# Side-chain changes in a nanobody directed at a thioesterase domain-containing protein

The surface covered by the nanobody comprised helices, strands and adjoining loops of the target, a thioesterase domain-containing protein from Alphaproteobacteria. All structures and effects on binding described here were computed, not measured.

Target sequence: MSSSDVPEGFVAQNLIDPFEKLVGPIFERDEDGQRVTAFRVDERHLGADGTHIHEGQMMAFADASLGCTAYWDNDHTPCVTLSVQASFLAFPKLGDLVECRARFTRKTRSVLFVEAHFTVAGEPVMTASSLWKVLGAK

Starting nanobody sequence: EVQLVESGGGLVQAGGSLRLFCAASGFTISDYPIAWLRQAPGKRREWVALIYTDGNTDYADSVKDRFTISRDNAKNTVSLQMNSLKPEDTAIYFCARRARFTYALWGQGTQVTVSS

Here is the predicted structure of the unmutated complex.
Amino acid sequence: MSSSDVPEGFVAQNLIDPFEKLVGPIFERDEDGQRVTAFRVDERHLGADGTHIHEGQMMAFADASLGCTAYWDNDHTPCVTLSVQASFLAFPKLGDLVECRARFTRKTRSVLFVEAHFTVAGEPVMTASSLWKVLGAK
Amino acid sequence: EVQLVESGGGLVQAGGSLRLFCAASGFTISDYPIAWLRQAPGKRREWVALIYTDGNTDYADSVKDRFTISRDNAKNTVSLQMNSLKPEDTAIYFCARRARFTYALWGQGTQVTVSS
């Protein structure tokens, strides 16, 4: 199944930078006011065994997805990544739809705290936490 | 050398119109999303309009239906048509390349002053 096929209920995000062609497409939908982001694992995302995702792809998706919360859900305020930490619980494989649900745990004037859970078919595969610097806060 | 240069600013009466231009050199403007932002005295720089690489557009609520962003690939420019101008639109207007969660590569800005 092609990674470019838009999953039911989702829309594809508009591309912002060239790196997103390597990582994405990234899909999104609204779930009762919460943003859900997703990508589908295809051959470009696989590690050495040709079946399971490369961890680097999950980290890239985490940065992109938690950043959507940090930016869009903070009144479109410019921000940059300070840190992203992840705990891998399972490894998605070819054809899986990886979904991310992120939330603020704290907002301050200059730093945003965002955490997220990642699932495949409702089963946990990764958790992440992140810090974001708000640009222009001073 | 990669740069953006704004032009077309000036003094205009309330209710009037003005067209700003943002010229790119050193890169192809259609390869990147381009935004217009503005900064009034004593205020933070605020987003005004965005044009994506595929030509889709997006606007801040305060300017929706009055401003139109467009791109001319042959001239390597993005423009902002500003209609029904209000004194509250007085600001320095900047164009910038949009990064995913921030802006990069800024022009120097062009002043727009709307007199009552």

Numbering is sequential along each chain and follows no antibody scheme. Changed residues belong to the binder, and their contact partners to the target. Each round was built on and compared with the working design, the best sequence up to that point.

## Round 1. Y103R

Y103R replaced a CDR3 tyrosine that rested against target P78. The change was predicted to destabilize the complex strongly and was discarded. No reliable binding arrangement emerged, possibly because a flexible, charged chain was a poor substitute for a ring lying against proline.

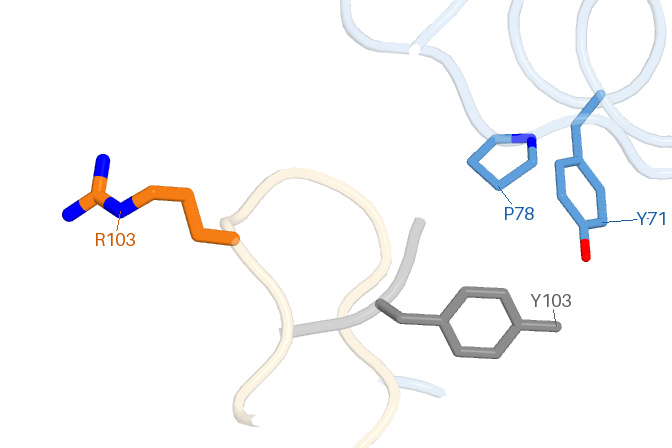
Y103R overlaid on the earlier pose near target Y71 and P78, with the old side chain gray, the new one orange and target residues blue. Here and below, any dashes link polar atoms that lie close in one sampled model; some don't hold up in repeat predictions, and the text doesn't count them.

## Round 2. Y52I

In CDR2, Y52I exchanged a tyrosine that contacted target N14 and I16. The variant scored below the working design and was dropped. Its placement was uncertain, but the shorter, β-branched isoleucine may have fitted this target loop poorly.

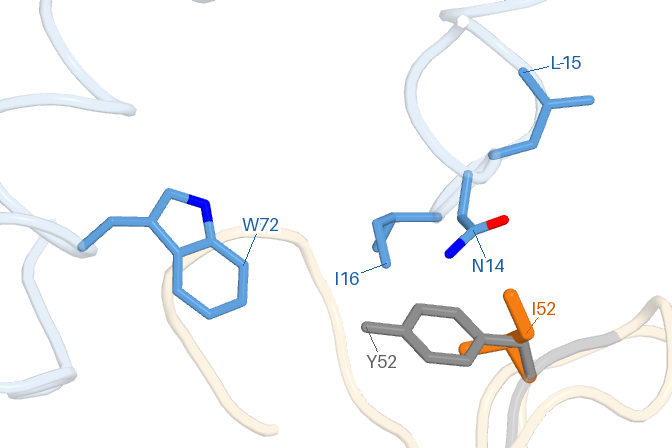
Y52I overlaid on the earlier pose, with target N14, L15, I16 and W72.

## Round 3. P33N+Y52M+R98K+T102W

These changes spanned all three CDRs. Binder P33, Y52 and R98 had each contacted target I16, with Y52 also reaching N14 and R98 reaching Y71, while T102 grazed P78, C79 and L135. The combination was computed to be unfavorable and was not kept. It gave no dependable model, and no single change could be blamed.

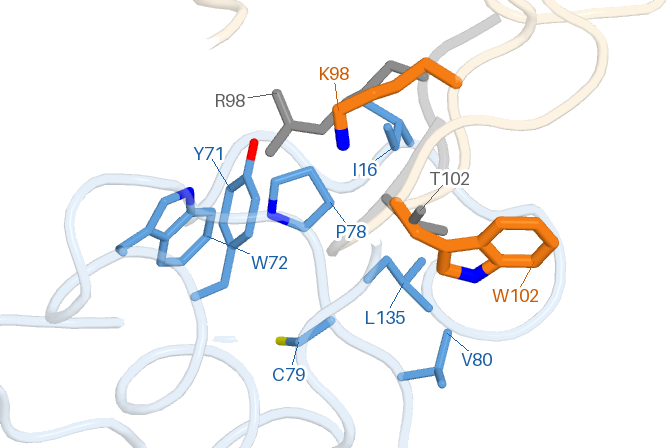
T102W and R98K with target I16, Y71, W72, P78 and L135.

## Round 4. Y52R+R100N+F101I+Y103M

Among the residues replaced, F101 had nestled against target A64, G67, C68, Y71 and W132, with a main-chain hydrogen bond to C79. Binder Y52 had contacted N14 and I16, Y103 had met P78, and R100 had brushed I16, D17, E20 and A64. The variant scored far below the working design, which was retained. It could not be placed with confidence, plausibly because so much aromatic surface was removed at once.

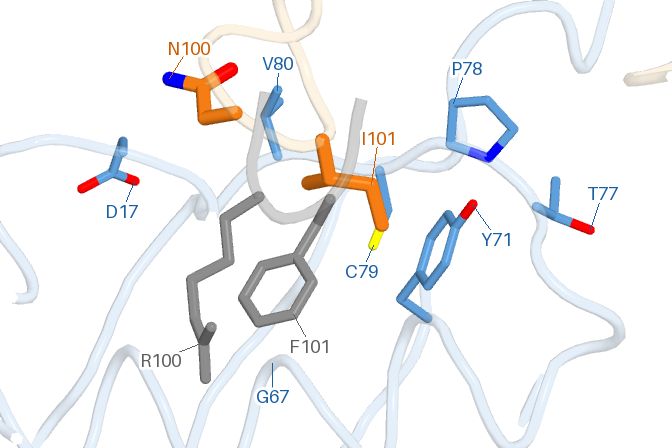
F101I and R100N overlaid on the earlier pose, near target D17, G67, Y71 and C79.

## Round 5. D31S+L50S+D54N+D58E

Of these CDR1 and CDR2 residues, D54 had lightly touched target N14, and the others had no consistent partner. The set was predicted to stabilize the complex and entered the working design. Binder N54 now hydrogen-bonded to target N14, E58 did so to W72 and H76, and Y103 gained packing against Y71. The longer reach of glutamate and the amide donor of asparagine may have helped, although no change was isolated.

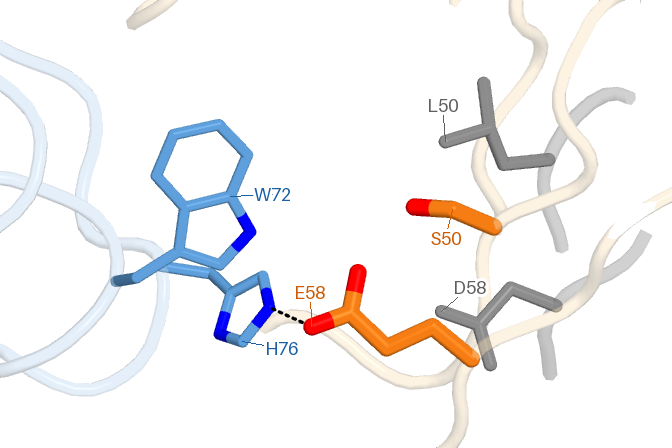
D58E and L50S with target W72 and H76.

## Round 6. F101M

F101M removed the ring held among target A64, G67, C68, Y71, W72 and W132. It was computed to be highly unfavorable, so F101 stayed. Methionine preserved the main-chain bond to target C79 but lost packing against A64, C68 and W72. Binder R98 gained contact with W72, whereas Y52 lost its packing and N54 its bond to N14. The pocket appeared to need a flat, rigid ring as well as hydrophobicity.

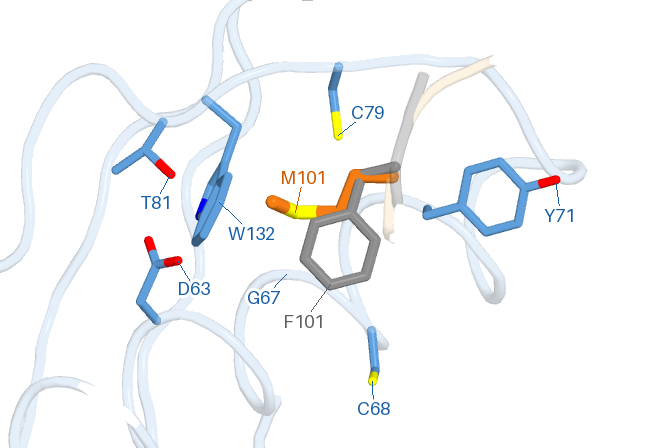
F101M among target G67, C68, Y71, C79 and W132.

## Round 7. Y52M

Y52M, now made alone, replaced the tyrosine lying against target N14 and I16. The variant scored above the working design and succeeded it. Methionine only grazed N14, but binder T53 gained a hydrogen bond to that residue and N54 packed against it, while the bonds to it from N54 and N56 disappeared. Framework R44 bonded to target T77, and F101 lost contact with A64. Since M52 contributed little directly, its flexible, unbranched chain may have let CDR2 settle differently. Isoleucine had been tried in another background, which limited comparison.

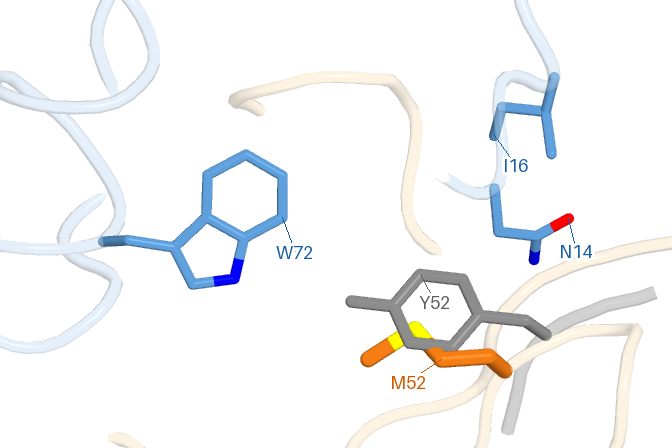
Y52M beside target N14, I16 and W72.

## Round 8. T102I

T102I altered a CDR3 threonine that leaned on target L135. The change was computed to be roughly neutral and was not adopted. Isoleucine made the same contact, suggesting that neither the hydroxyl nor added hydrophobicity mattered much.

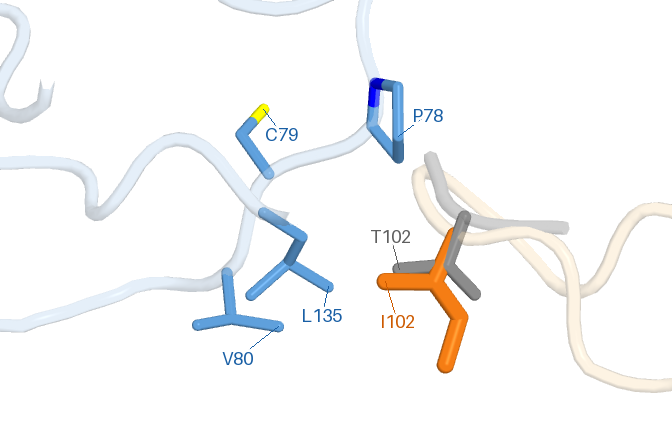
T102I with target P78, C79, V80 and L135.

## Round 9. Y103S

Y103S shortened a tyrosine that by now lay against target Y71 and P78 and hydrogen-bonded to Y71 and the H76 backbone. A large destabilization was predicted, and tyrosine was retained. No trustworthy pose was found. Serine kept a hydroxyl but presumably could neither carry it to those partners nor replace the ring's packing.

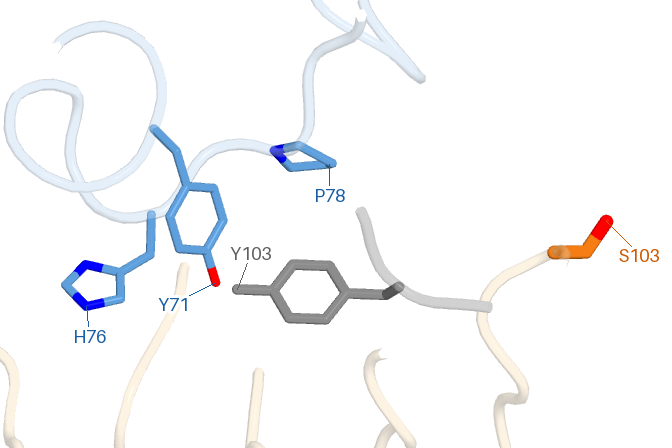
Y103S overlaid on the earlier pose, with target Y71, H76 and P78.

## Round 10. A104D

A104D put an acid at a CDR3 position with no persistent target contact. It was computed to be favorable and was carried forward. Aspartate likewise found no steady partner, and the bond from binder R44 to target T77 was lost. The contacts did not explain the gain.

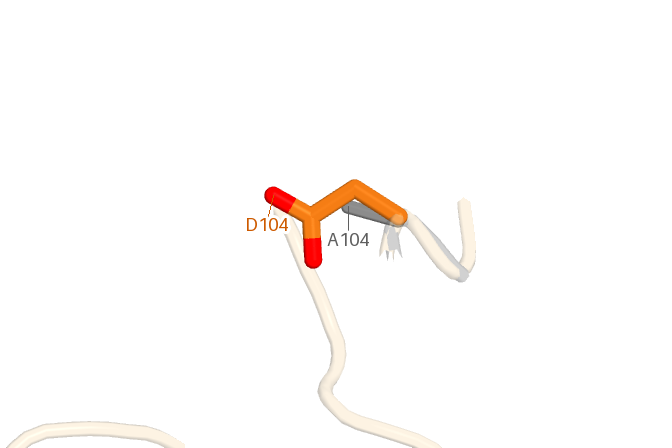
A104D, with no target residue near enough to be drawn.

## Round 11. F101V

F101V replaced the phenylalanine seated against target G67, C68, Y71, W72 and W132. Scoring far below the working design, the variant was set aside. Its binding mode was unresolved. Valine was probably too small for the pocket and, like methionine, offered no ring to the target's aromatic residues.

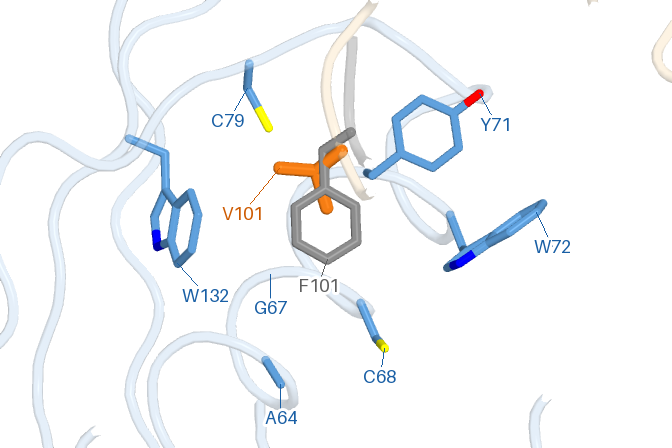
F101V among target G67, C68, Y71, W72 and W132.

## Round 12. R100K

R100K exchanged a CDR3 arginine that had come to form salt bridges with target D17, E20 and D63 while lying along E20. The change was predicted to destabilize the complex and was rejected. Lysine bridged only to D63. Its compact amine apparently could not span the acidic cluster as the broad guanidinium group had.

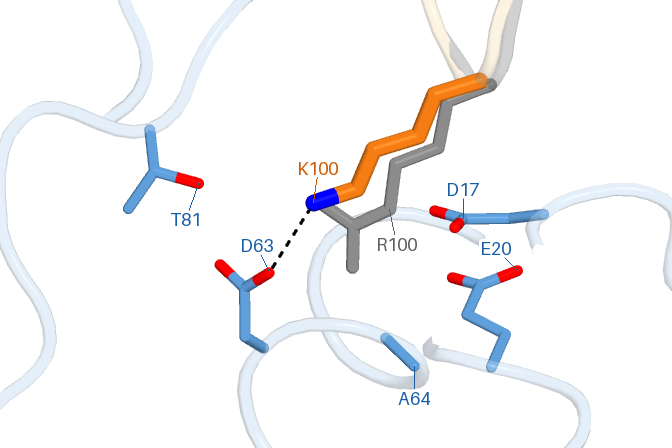
R100K facing target D17, E20 and D63.

## Round 13. E58D

E58D restored the starting residue where glutamate hydrogen-bonded to target W72 and H76. The reversion scored below the working design, and E58 remained. Aspartate scarcely reached H76, and binder F101 lost its contact with W72. Binder W47 gained a bond to H76 and M52 met W72, but R44 approached the similarly charged target R109. With charge at position 58 unchanged, glutamate's extra length was the likely advantage.

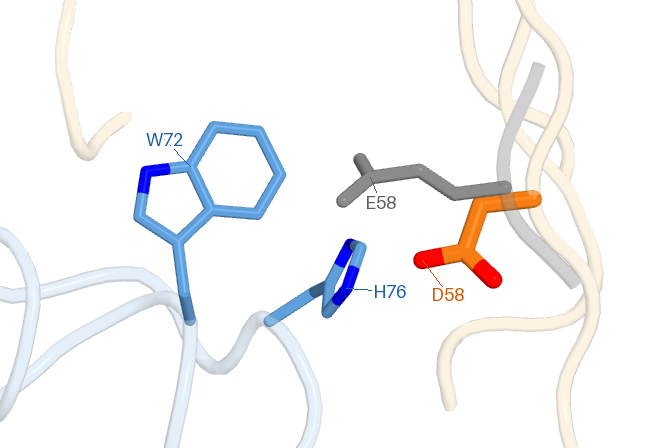
E58D beside target W72 and H76.

## Round 14. S31D+S50L+M52Y+N54D

These changes returned four positions to their starting residues. Binder S31 had no regular partner, S50 and M52 had skimmed target H76 and N14 respectively, and N54 had rested on N14. Together they were computed to be strongly unfavorable and were discarded. No convincing pose remained. The retained E58 and D104 thus seemed insufficient alone, although the responsible reversions could not be identified.

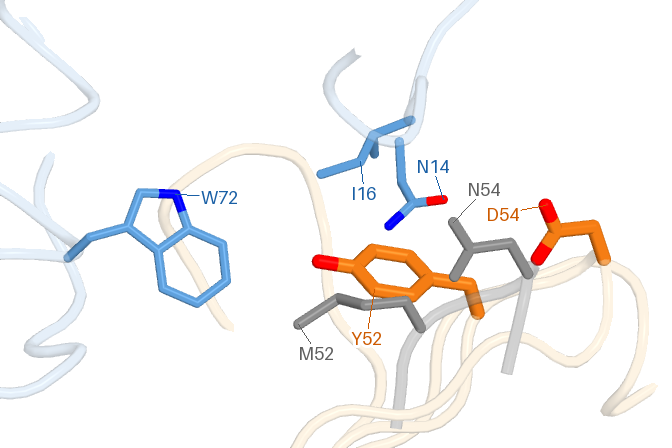
M52Y and N54D with target N14, I16 and W72.

## Round 15. P33N

P33N replaced the CDR1 proline that sat against target I16. It was predicted to destabilize the complex, so proline was kept. Asparagine made only glancing contact with N14 and I16, and binder E58 lost its bond to W72. A polar amide probably suited the target isoleucine less than a rigid, nonpolar ring did.

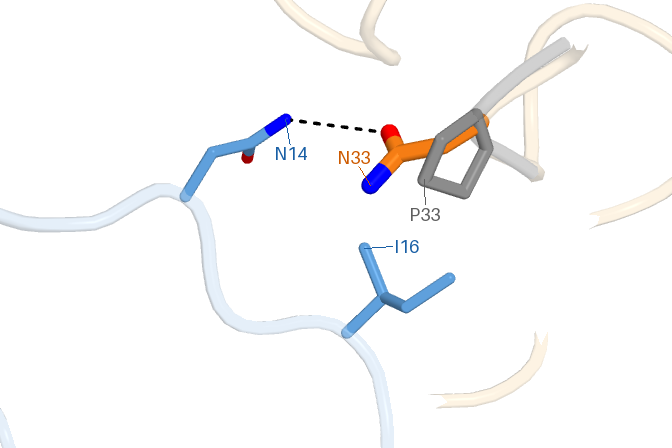
P33N near target N14 and I16.

## Round 16. R100M

R100M substituted a neutral chain for the arginine paired with target D17, E20 and D63. This variant scored far below the working design and was abandoned. It could not be positioned reliably. The penalty exceeded that for lysine, consistent with a need for positive charge at this acidic patch.

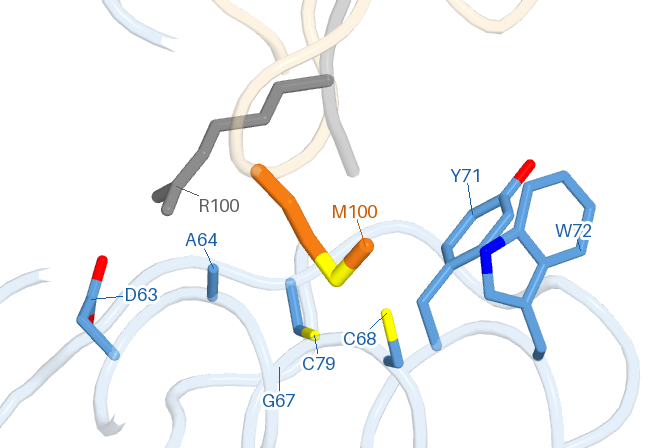
R100M with target D63, A64, G67 and Y71.

## Round 17. T102W

T102W introduced a bulky ring where threonine contacted target L135. The variant scored about level with the working design, which stayed unchanged. Tryptophan reached target V80 as well as L135, but binder Y103 lost its bond to the H76 backbone. The gain and loss may have offset each other.

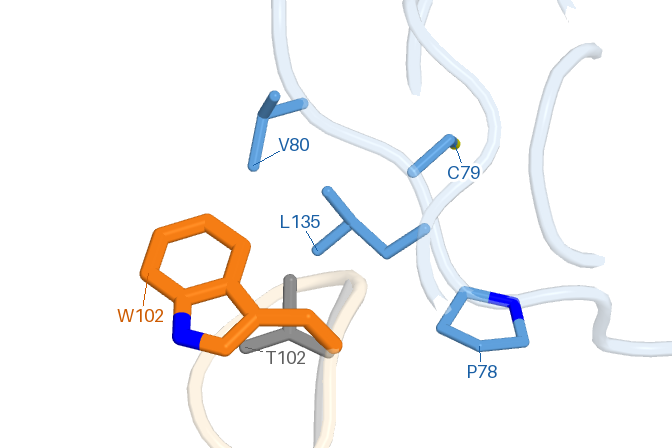
T102W beside target P78, C79, V80 and L135.

## The final design and the target's preferences

The best design carried D31S+L50S+Y52M+D54N+D58E+A104D, from rounds 5, 7 and 10. It scored far above the starting nanobody, and its interface was predicted with moderate confidence.

Final nanobody sequence: EVQLVESGGGLVQAGGSLRLFCAASGFTISSYPIAWLRQAPGKRREWVASIMTNGNTEYADSVKDRFTISRDNAKNTVSLQMNSLKPEDTAIYFCARRARFTYDLWGQGTQVTVSS

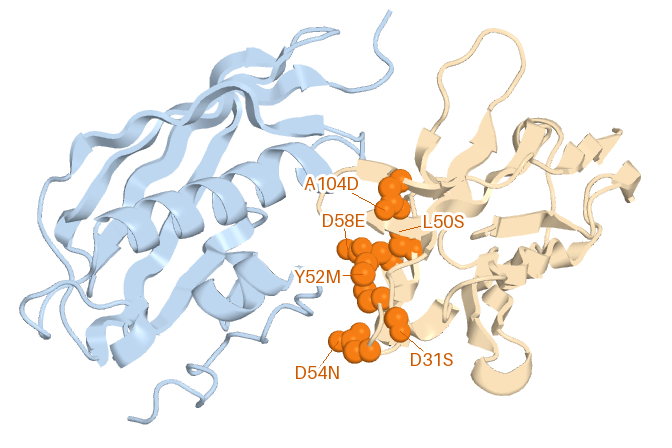
The whole final complex, with the target pale blue, the binder pale orange and side chains that differ from the start as orange spheres.

The predictions favored an interface carried by CDR3. It called for arginine at binder position 100 against target D17, E20 and D63, phenylalanine at 101 in the pocket lined by Y71, W72 and W132, and tyrosine at 103 against Y71 and P78. Binder R98 also lay on target Y71 and W72 but was never changed alone.

Around this core, the models preferred proline at binder position 33 against target I16, and glutamate at 58, long enough to reach W72 and H76. They also favored methionine over tyrosine at 52, with binder T53 and N54 engaging target N14. Position 102 tolerated larger hydrophobic residues without benefit, and aspartate at 104 was favored for no evident reason. By these predictions, a binder should avoid losing the rings at 101 and 103, replacing the arginine at 100, shortening the acid at 58 or placing a polar amide at 33.